Engineer: The target is an SDR family NAD(P)-dependent oxidoreductase from Alphaproteobacteria, possibly one domain of it, and the binder is a nanobody.

Target: MRGTHPLHYAALSARVGSISDNQLGGWYAYRASKAALNQLMRTLSIELARANPAACVASLHPGTVDTNLSRPFQANVPEQKLFSASYSASCLWQVLDGLDAQMTGGFFAYDGSPIPF

Starting nanobody: QVQLAESGGGLVQPGGSLRLSCSASGGSRIFHIMGWYRQAPGKQRELVASIRGFVYGTTNYADSVKGRFTISRDNVEKRVYLEMNNLKPEDTAVYYCNAEFAYREYWGQGTQVTVSS

The two are predicted to dock like this:
């Protein structure tokens, strides 16, 4: 895995942006905005691979993190799964460290699991 | 490259106990699934126990081992364990560590467990 130094480009998405994984409905604007972000990151990955084949572009779901931005969407989160920002950041760094250029354009959760689009 | 290494196998009398350990080295050591499979001579490899997730990990056990085996993971040391109690001759097999990250699956080389008087 070490022989190149991959460049990582990541954006904070959310599981709610998965069309395939949507069972609950609701949150129209939130779901749509994250689905659009996933598409933008996918498009970037394709174009960037032409210029830099070592690059890895990923959309990342950070879990449900206790911040002002996420508070309107916390109502359906089990109490044990609400993360601190520092815990989520630590997980996301480990995920990024494990991703390589073959995984570019993907959508992953904080635990490294792939999320379907 | 990720490598998984098992330890703790051996020969034990019926009713005895063993603790298997699996450690990961190389690459990313963050895995959304870790588990144990076993394969007895002439039989197909079967799931023994798995743990999915980090914070609120969900465990799954084969019916034949429920109540006797316990899977656990150490997220700091990046290890997974299988505590095997009340061992029976039918538990004799090669036990394999398994882990998943993103779209990739990893296997250890196996450790022999033999339950015989």
């Amino acid at each position: 895995m070490r022989g190149t130094h991959p460049l990582h480009y990541a954006a904070l998405s959310a599981r709610v942006g998965s069309i395939s994984d949507n069972q609950l409905g609701g949150w129209y604007a939130y779901r749509a905005s994250k689905a659009a972000l996933n598409q933008l990151m996918r498009t970037l990955s394709i174009e960037l691979a032409r210029a830099n084949p070592a690059a890895c572009v990923a959309s990342l779901h950070p879990g449900t993190v206790d911040t002002n931005l996420s508070r309107p969407f916390q109502a359906n989160v089990p109490e044990q799964k609400l993360f601190s920002a520092s815990y989520s950041a630590s997980c996301l760094w480990q995920v990024l460290d494990g991703l390589d250029a073959q995984m570019t354009g993907g959508f992953f959760a904080y635990d490294g699991s792939p999320i379907p689009f | 490259q990720v490598q998984l290494a098992e330890s703790g196998g051996g020969l034990v009398q019926p009713g005895g106990s063993l603790r298997l350990s699996c450690s990961a080295s190389g690459g990313s050591r963050i895995f959304h699934i870790m588990g144990w499979y076993r394969q007895a001579p002439g039989k197909q490899r079967e799931l023994v126990a798995s743990i999915r997730g980090f914070v609120y990990g969900t465990t799954n056990y084969a019916d034949s081992v429920k109540g006797r085996f316990t899977i656990s993971r150490d997220n700091v040391e990046k290890r997974v364990y299988l505590e095997m109690n009340n061992l029976k001759p039918e538990d004799t097999a090669v036990y394999y560590c398994n882990a998943e990250f993103a779209y990739r699956e990893y296997w250890g080389q196996g450790t022999q467990v033999t339950v015989s008087s």

With residues numbered sequentially along each chain, how does the nanobody sit?

Analyst: Every structure and binding effect here is predicted by computation, not measured. In CDR1, Ile30 rests against target Gln94, Val95 and Asp111, while His32 lies along target Asp111 to Pro114 and shares a backbone hydrogen bond with Asp111. CDR2 places Phe54 against that same aspartate. In CDR3, Phe101 covers a largely nonpolar patch around target Val95 and Leu99, Ala102 pairs its backbone with target Gly112, Tyr103 meets target Phe108, and Arg104 forms a salt bridge with target Asp100.

Engineer: Briefly, what do serine 28 to leucine and phenylalanine 101 to valine do to binding?

Analyst: They are predicted to impair it greatly. Binder Ser28 only grazes the target, but Phe101 contacts target Val95, Gly98, Leu99, Met103 and Gly112. The variant has no reliable placement. Valine is probably too small for that patch, though the two mutations aren't separated.

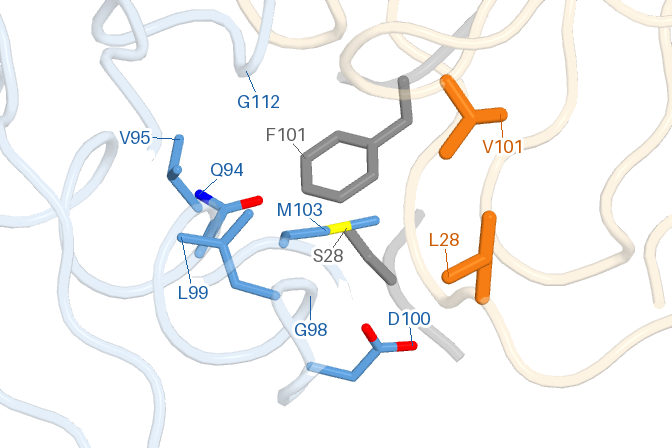
Serine 28 to leucine and phenylalanine 101 to valine near target Val95 and Leu99, with old side chains gray, new ones orange and target residues blue. In every panel, a dashed line is a polar contact in that particular model; a bond that most other predictions lack is treated as absent in the text.

Engineer: Does the valine 55 to lysine variant show enhanced affinity over the starting design?

Analyst: Yes, predicted affinity is enhanced, making this the best design so far. Val55 in CDR2 leans on target Phe83, whereas the lysine finds no lasting partner. Lysine may suit an exposed position, but the contacts don't explain the gain.

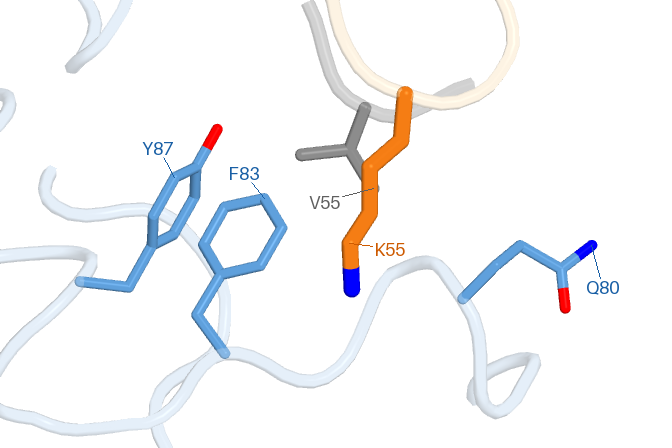
Valine 55 to lysine, with target Gln80, Phe83 and Tyr87.

Engineer: Does isoleucine 30 to leucine with alanine 102 to leucine represent an improvement in binding?

Analyst: No, a predicted regression. Binder residue 30 trades its packing for a backbone hydrogen bond to target Gln94. Binder Leu102 keeps the backbone pairing and reaches target Gly98 and Leu99, but the nanobody shifts, and its His32 and Phe101 lose some contact. Either mutation could be displacing it.

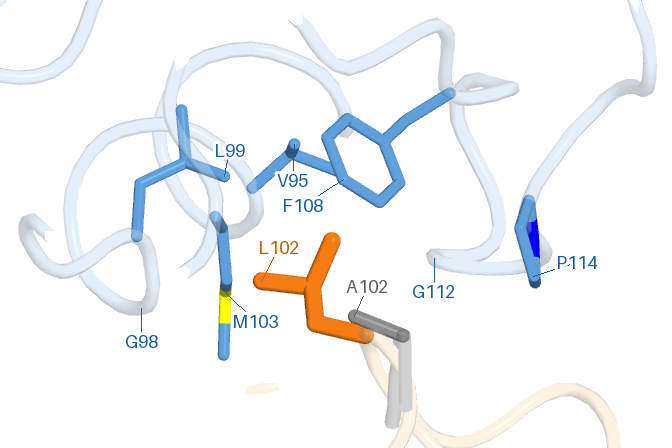
Alanine 102 to leucine, with target Leu99, Met103 and Phe108.

Engineer: Briefly, phenylalanine 101 to leucine plus arginine 104 to lysine, and binding?

Analyst: They impair it severely in the prediction. Both CDR3 residues have clear roles beforehand: Phe101 covers the nonpolar patch, and Arg104 pairs with target Asp100, hydrogen-bonds to Gln102 and lies against Met103. The variant can't be placed with confidence, so its contacts are unknown.

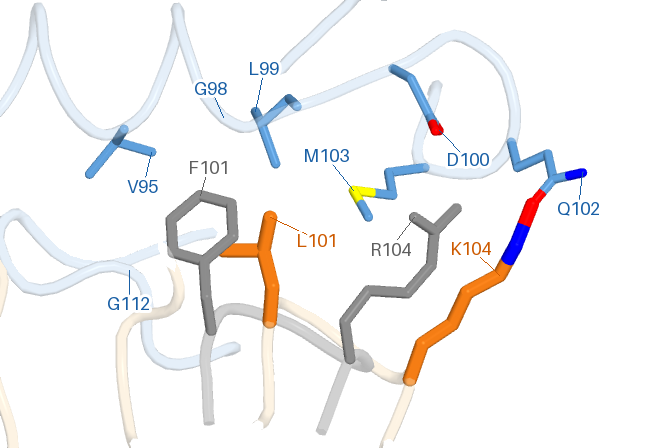
Phenylalanine 101 to leucine and arginine 104 to lysine, with target Leu99, Asp100 and Gln102.

Engineer: Does lysine 55 to arginine with phenylalanine 101 to tyrosine enhance affinity over the best design so far?

Analyst: No, modelled affinity is greatly diminished, and no dependable arrangement emerges. Binder Lys55 has no stable contact to lose, while tyrosine adds a polar hydroxyl to the ring facing target Val95 and Leu99. That may be costly, but the arginine could contribute too.

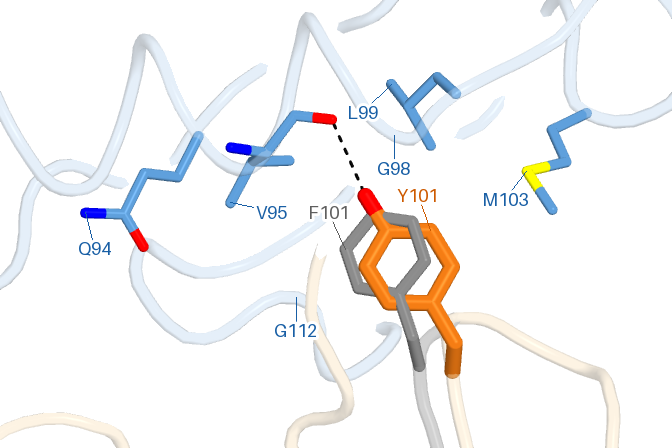
Phenylalanine 101 to tyrosine, with target Val95, Gly98 and Leu99.

Engineer: Is phenylalanine 101 to leucine alone an improvement?

Analyst: No, a large regression in computed binding. Replacing the ring that lies on target Val95, Gly98, Leu99 and Gly112 is enough to leave the placement uncertain, even with binder Arg104 intact. Leucine is hydrophobic too, so the patch seems to need phenylalanine's broad, flat shape.

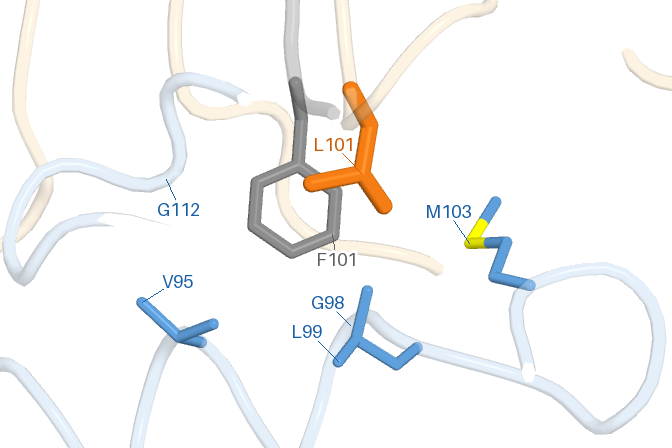
Phenylalanine 101 to leucine, with target Val95, Leu99 and Gly112.

Engineer: In short, how do arginine 29 to asparagine and phenylalanine 31 to arginine affect binding?

Analyst: They are expected to impair it. In CDR1, residue 29's hydrogen bond moves from the backbone of target Gly98 to that of Gln94, and residue 31 loses its faint touch on target Asp111. The nanobody shifts, gaining contacts that include a salt bridge from its Arg52 to Asp111, but its Ile30 comes unpacked. That loss plausibly outweighs the gains.

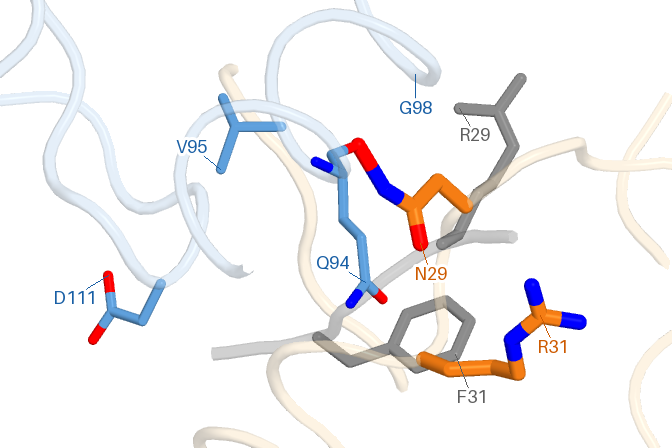
Arginine 29 to asparagine and phenylalanine 31 to arginine, with target Gln94, Gly98 and Asp111.

Engineer: Does the serine 28 to glutamine variant show enhanced affinity?

Analyst: No, predicted affinity is comparable, so serine stays. It skims target Gln94 and Asp97, and glutamine skims only Asp97. This edge of CDR1 appears to contribute little.

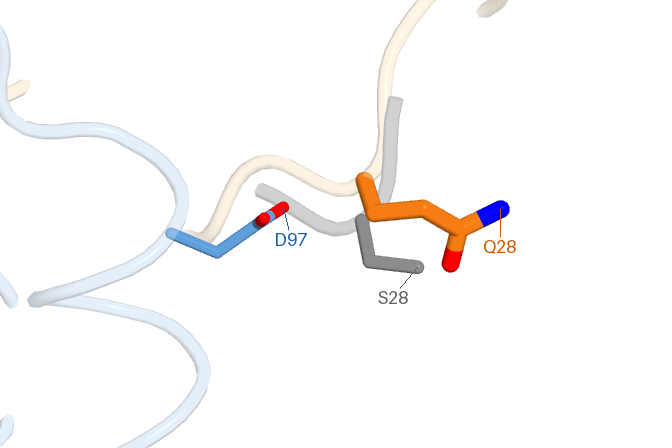
Serine 28 to glutamine, with target Asp97.

Engineer: Does isoleucine 30 to aspartate with phenylalanine 54 to tryptophan improve binding?

Analyst: No, it is a modelled regression. Binder Trp54 keeps the contacts with target Cys91 and Asp111 and adds Gln94, and binder Tyr56 reaches target Tyr87. But Asp30 gives up isoleucine's packing and merely brushes Gln94. A carboxylate is probably ill suited beside the target's nonpolar Val95 and acidic Asp111, though its effect isn't isolated.

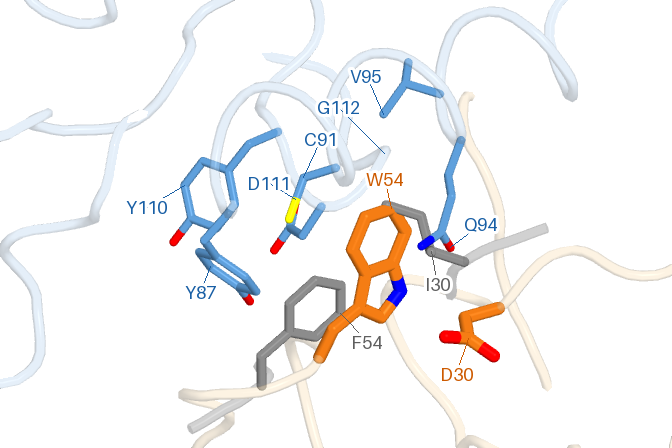
Isoleucine 30 to aspartate and phenylalanine 54 to tryptophan, with target Cys91, Gln94 and Asp111.

Engineer: Briefly, isoleucine 30 to glutamine plus phenylalanine 31 to glutamate?

Analyst: They sharply impair predicted binding, leaving no trustworthy placement. Two hydrophobic CDR1 residues turn polar at once. Glutamine may replace isoleucine poorly against target Val95, and glutamate may repel target Asp111, which binder Phe31 lightly touches.

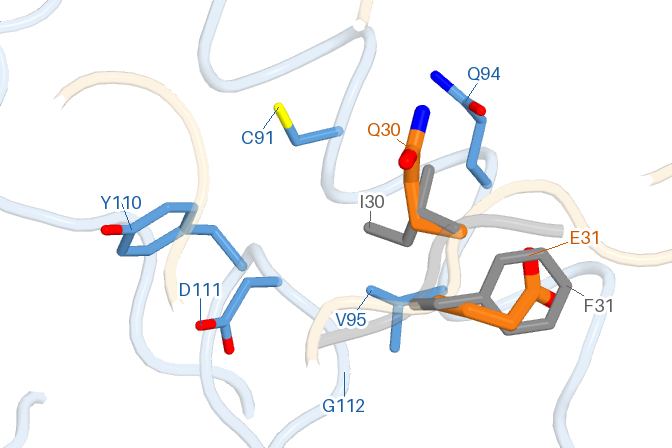
Isoleucine 30 to glutamine and phenylalanine 31 to glutamate, laid onto the earlier design's pose, with target Val95 and Asp111.

Engineer: Does arginine 29 to lysine with phenylalanine 54 to leucine enhance affinity?

Analyst: Yes, computed affinity is enhanced, and both join Lys55 in the best design so far. Lys29 gives up the hydrogen bond to target Gly98 and just grazes Gln94. Leu54 stays on target Asp111 and exchanges Cys91 for Tyr110. Binder Ile30 now reaches Cys91, and binder His32 gains hydrogen bonds to the backbone of target Gly112 and Ser113. Together the mutations may let CDR1 settle closer.

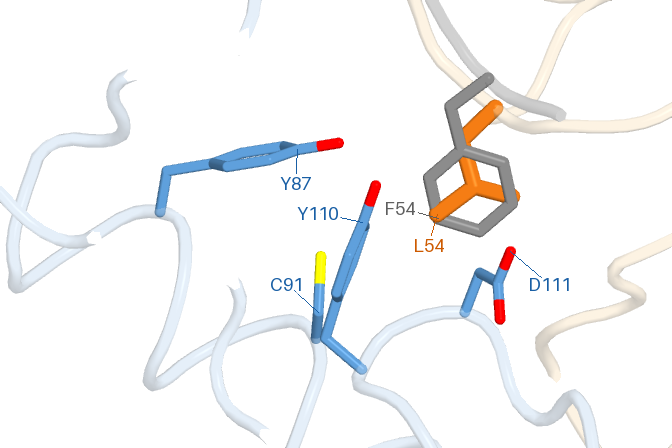
Phenylalanine 54 to leucine, with target Cys91, Tyr110 and Asp111.

Engineer: Does histidine 32 to tyrosine with glutamate 100 to lysine represent an improvement?

Analyst: Yes, an improvement in predicted binding, and both are carried forward. Tyr32 loses histidine's hydrogen bonds to target Gly112 and Ser113, but keeps the backbone bond with Asp111 and extends its packing to Pro114. Binder Tyr103 also gains target Met103. Position 100 in CDR3 has no persistent contact before or after. The larger ring may cover the target loop better, though the charge reversal could also matter.

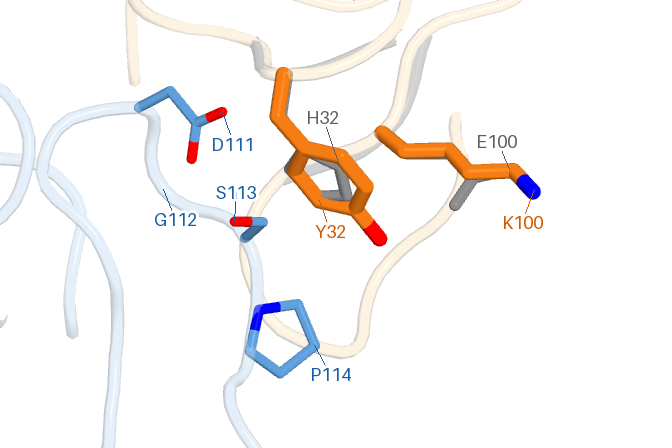
Histidine 32 to tyrosine and glutamate 100 to lysine, with target Asp111 through Pro114.

Engineer: In brief, phenylalanine 31 to leucine plus leucine 54 to isoleucine, and binding?

Analyst: They are predicted to impair it. Binder residue 31 still hardly meets target Asp111, but Ile54 loses target Tyr110, and binder Tyr32 loses its backbone bond with Asp111. Isoleucine branches nearer the backbone and may fit less well, or Phe31 may help shape CDR1.

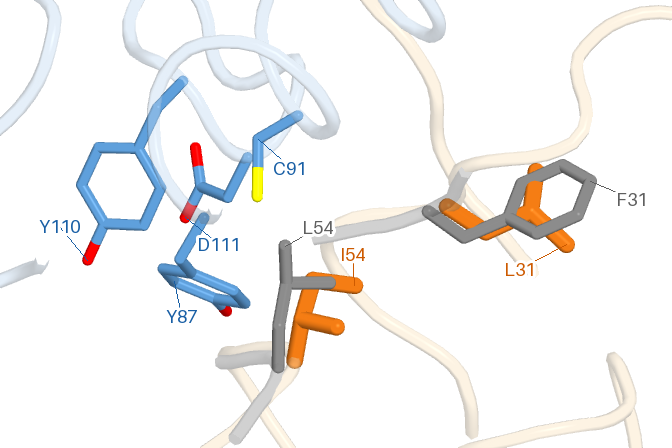
Phenylalanine 31 to leucine and leucine 54 to isoleucine, with target Tyr110 and Asp111.

Engineer: Does isoleucine 30 to valine with tyrosine 103 to methionine show enhanced affinity?

Analyst: No, expected affinity is diminished. The shorter Val30 keeps target Gln94, Val95 and Asp111 but misses Cys91. The binder's new methionine keeps target Met103 and Phe108 but misses Pro114. Each trims the packing, so either could be responsible.

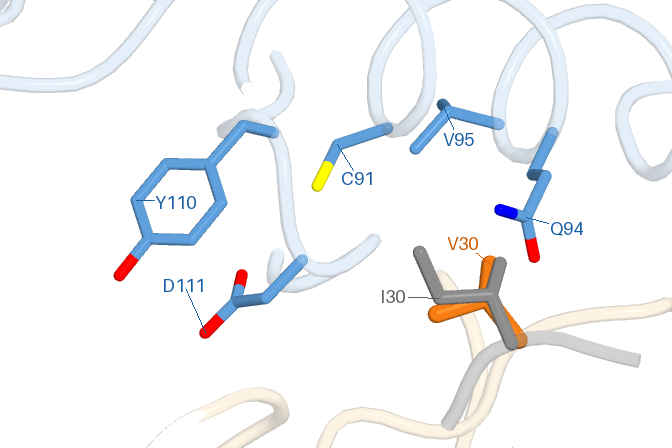
Isoleucine 30 to valine, with target Cys91, Gln94 and Val95.

Engineer: Is isoleucine 30 to phenylalanine an improvement in binding?

Analyst: No, a computed regression. The ring still meets target Gln94, Val95 and Asp111, yet loses Cys91, and binder Tyr32 loses its backbone bond with Asp111. The site seems to select for shape as well as hydrophobicity, with extra bulk disturbing the loop.

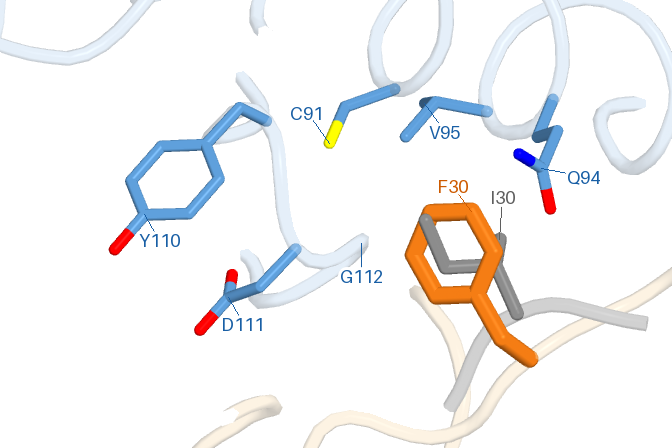
Isoleucine 30 to phenylalanine, with target Cys91, Val95 and Asp111.

Engineer: Briefly, tyrosine 32 to proline and binding?

Analyst: It impairs modelled binding greatly. Proline lacks an amide hydrogen and restricts the backbone, which probably explains the lost hydrogen bond with target Asp111. It still touches that residue but leaves Gly112 to Pro114, and binder Ile30 comes off target Cys91, Gln94 and Val95. New contacts from binder Ile33 and Arg52 don't compensate.

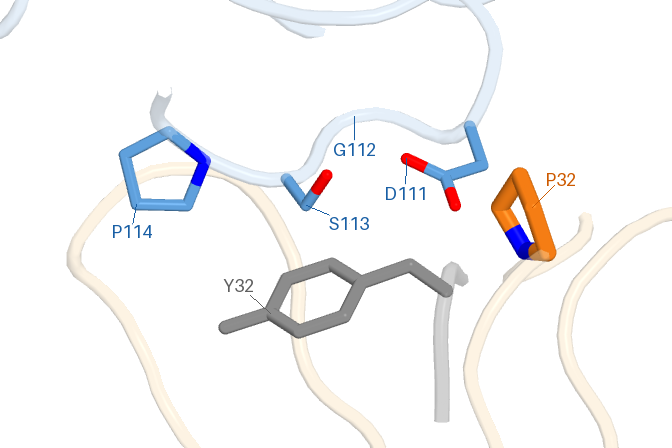
Tyrosine 32 to proline, with target Asp111 through Pro114.

Engineer: Does serine 28 to histidine with phenylalanine 101 to tyrosine enhance affinity?

Analyst: No, predicted affinity is diminished. His28 gains contact with target Gly98, where serine has none, and Tyr101 keeps the ring's packing while hydrogen-bonding to the backbone of target Val95 and Leu99. However, binder Ile30 loses target Cys91. The new bonds may not repay the cost of taking a hydroxyl out of water.

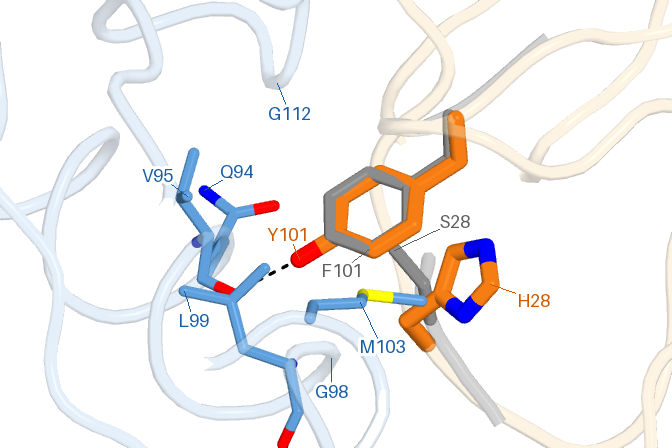
Serine 28 to histidine and phenylalanine 101 to tyrosine, with target Val95, Gly98 and Leu99.

Engineer: Does isoleucine 30 to valine with phenylalanine 101 to tryptophan improve binding?

Analyst: No, the prediction is a regression. Trp101 covers the same target residues as phenylalanine, but Val30 only brushes target Gln94 and Asp111, and binder Tyr32 loses its backbone bond. Valine packs more fully in the earlier variant that retains Phe101, so the bigger ring may be nudging CDR1 away.

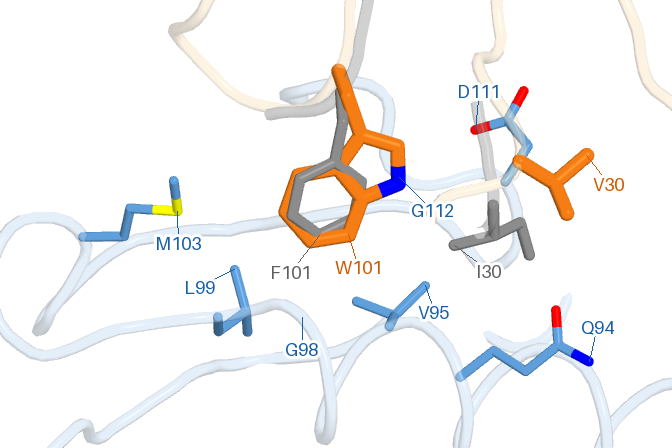
Isoleucine 30 to valine and phenylalanine 101 to tryptophan, with target Gln94, Val95 and Met103.

Engineer: In short, what does serine 28 to histidine do alone?

Analyst: It has essentially no effect on predicted binding, and serine is retained. Histidine again rests on target Gly98, to no evident benefit. That points to Tyr101 as the likely liability when the two are combined.

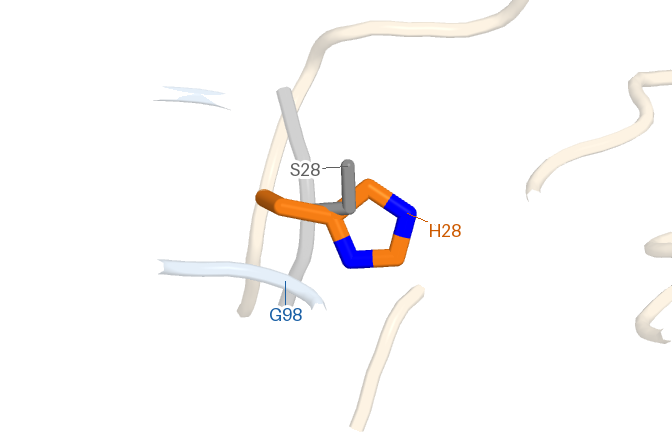
Serine 28 to histidine, with target Gly98.

Engineer: Which design is best overall?

Analyst: The one combining arginine 29 to lysine, histidine 32 to tyrosine, phenylalanine 54 to leucine, valine 55 to lysine and glutamate 100 to lysine. Its predicted binding is far better than the starting design's, and its interface is modelled with confidence.

Final nanobody: QVQLAESGGGLVQPGGSLRLSCSASGGSKIFYIMGWYRQAPGKQRELVASIRGLKYGTTNYADSVKGRFTISRDNVEKRVYLEMNNLKPEDTAVYYCNAKFAYREYWGQGTQVTVSS

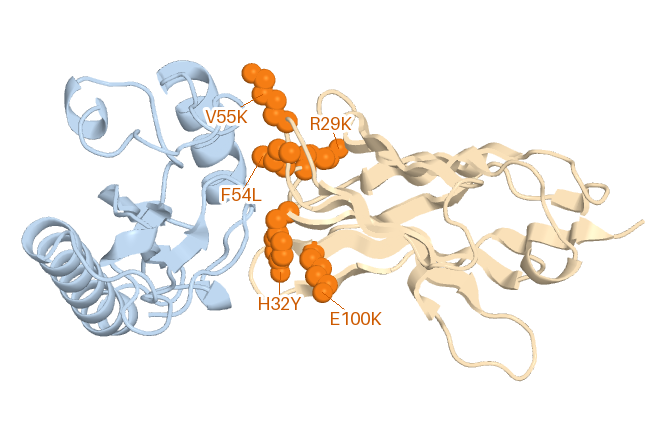
The whole final complex, with the target pale blue, the binder pale orange and side chains that differ from the start as orange spheres.

Engineer: What does this target want from a binder?

Analyst: The predictions favor closely fitted hydrophobic side chains on its helical surface: isoleucine at binder position 30 against target Cys91, Gln94 and Val95, and phenylalanine at 101 against target Val95, Leu99 and Met103. Along the target loop, they favor backbone hydrogen bonds from binder Tyr32 to Asp111 and from the small Ala102 to Gly112. Binder Leu54 adds packing on target Tyr110, the rings of Tyr32 and Tyr103 reach target Pro114, and Arg104 supplies a positive charge for target Asp100, though these side-chain preferences rest mostly on paired mutations. Lysine is favored over valine at binder position 55, where it lies against target Tyr87 in the final design, and position 28 tolerates glutamine or histidine.

The predictions argue against shrinking, enlarging or adding polarity to binder residues 30 and 101, and against proline at 32. Above all, they disfavor contacts gained at the expense of Ile30's packing or residue 32's backbone bond.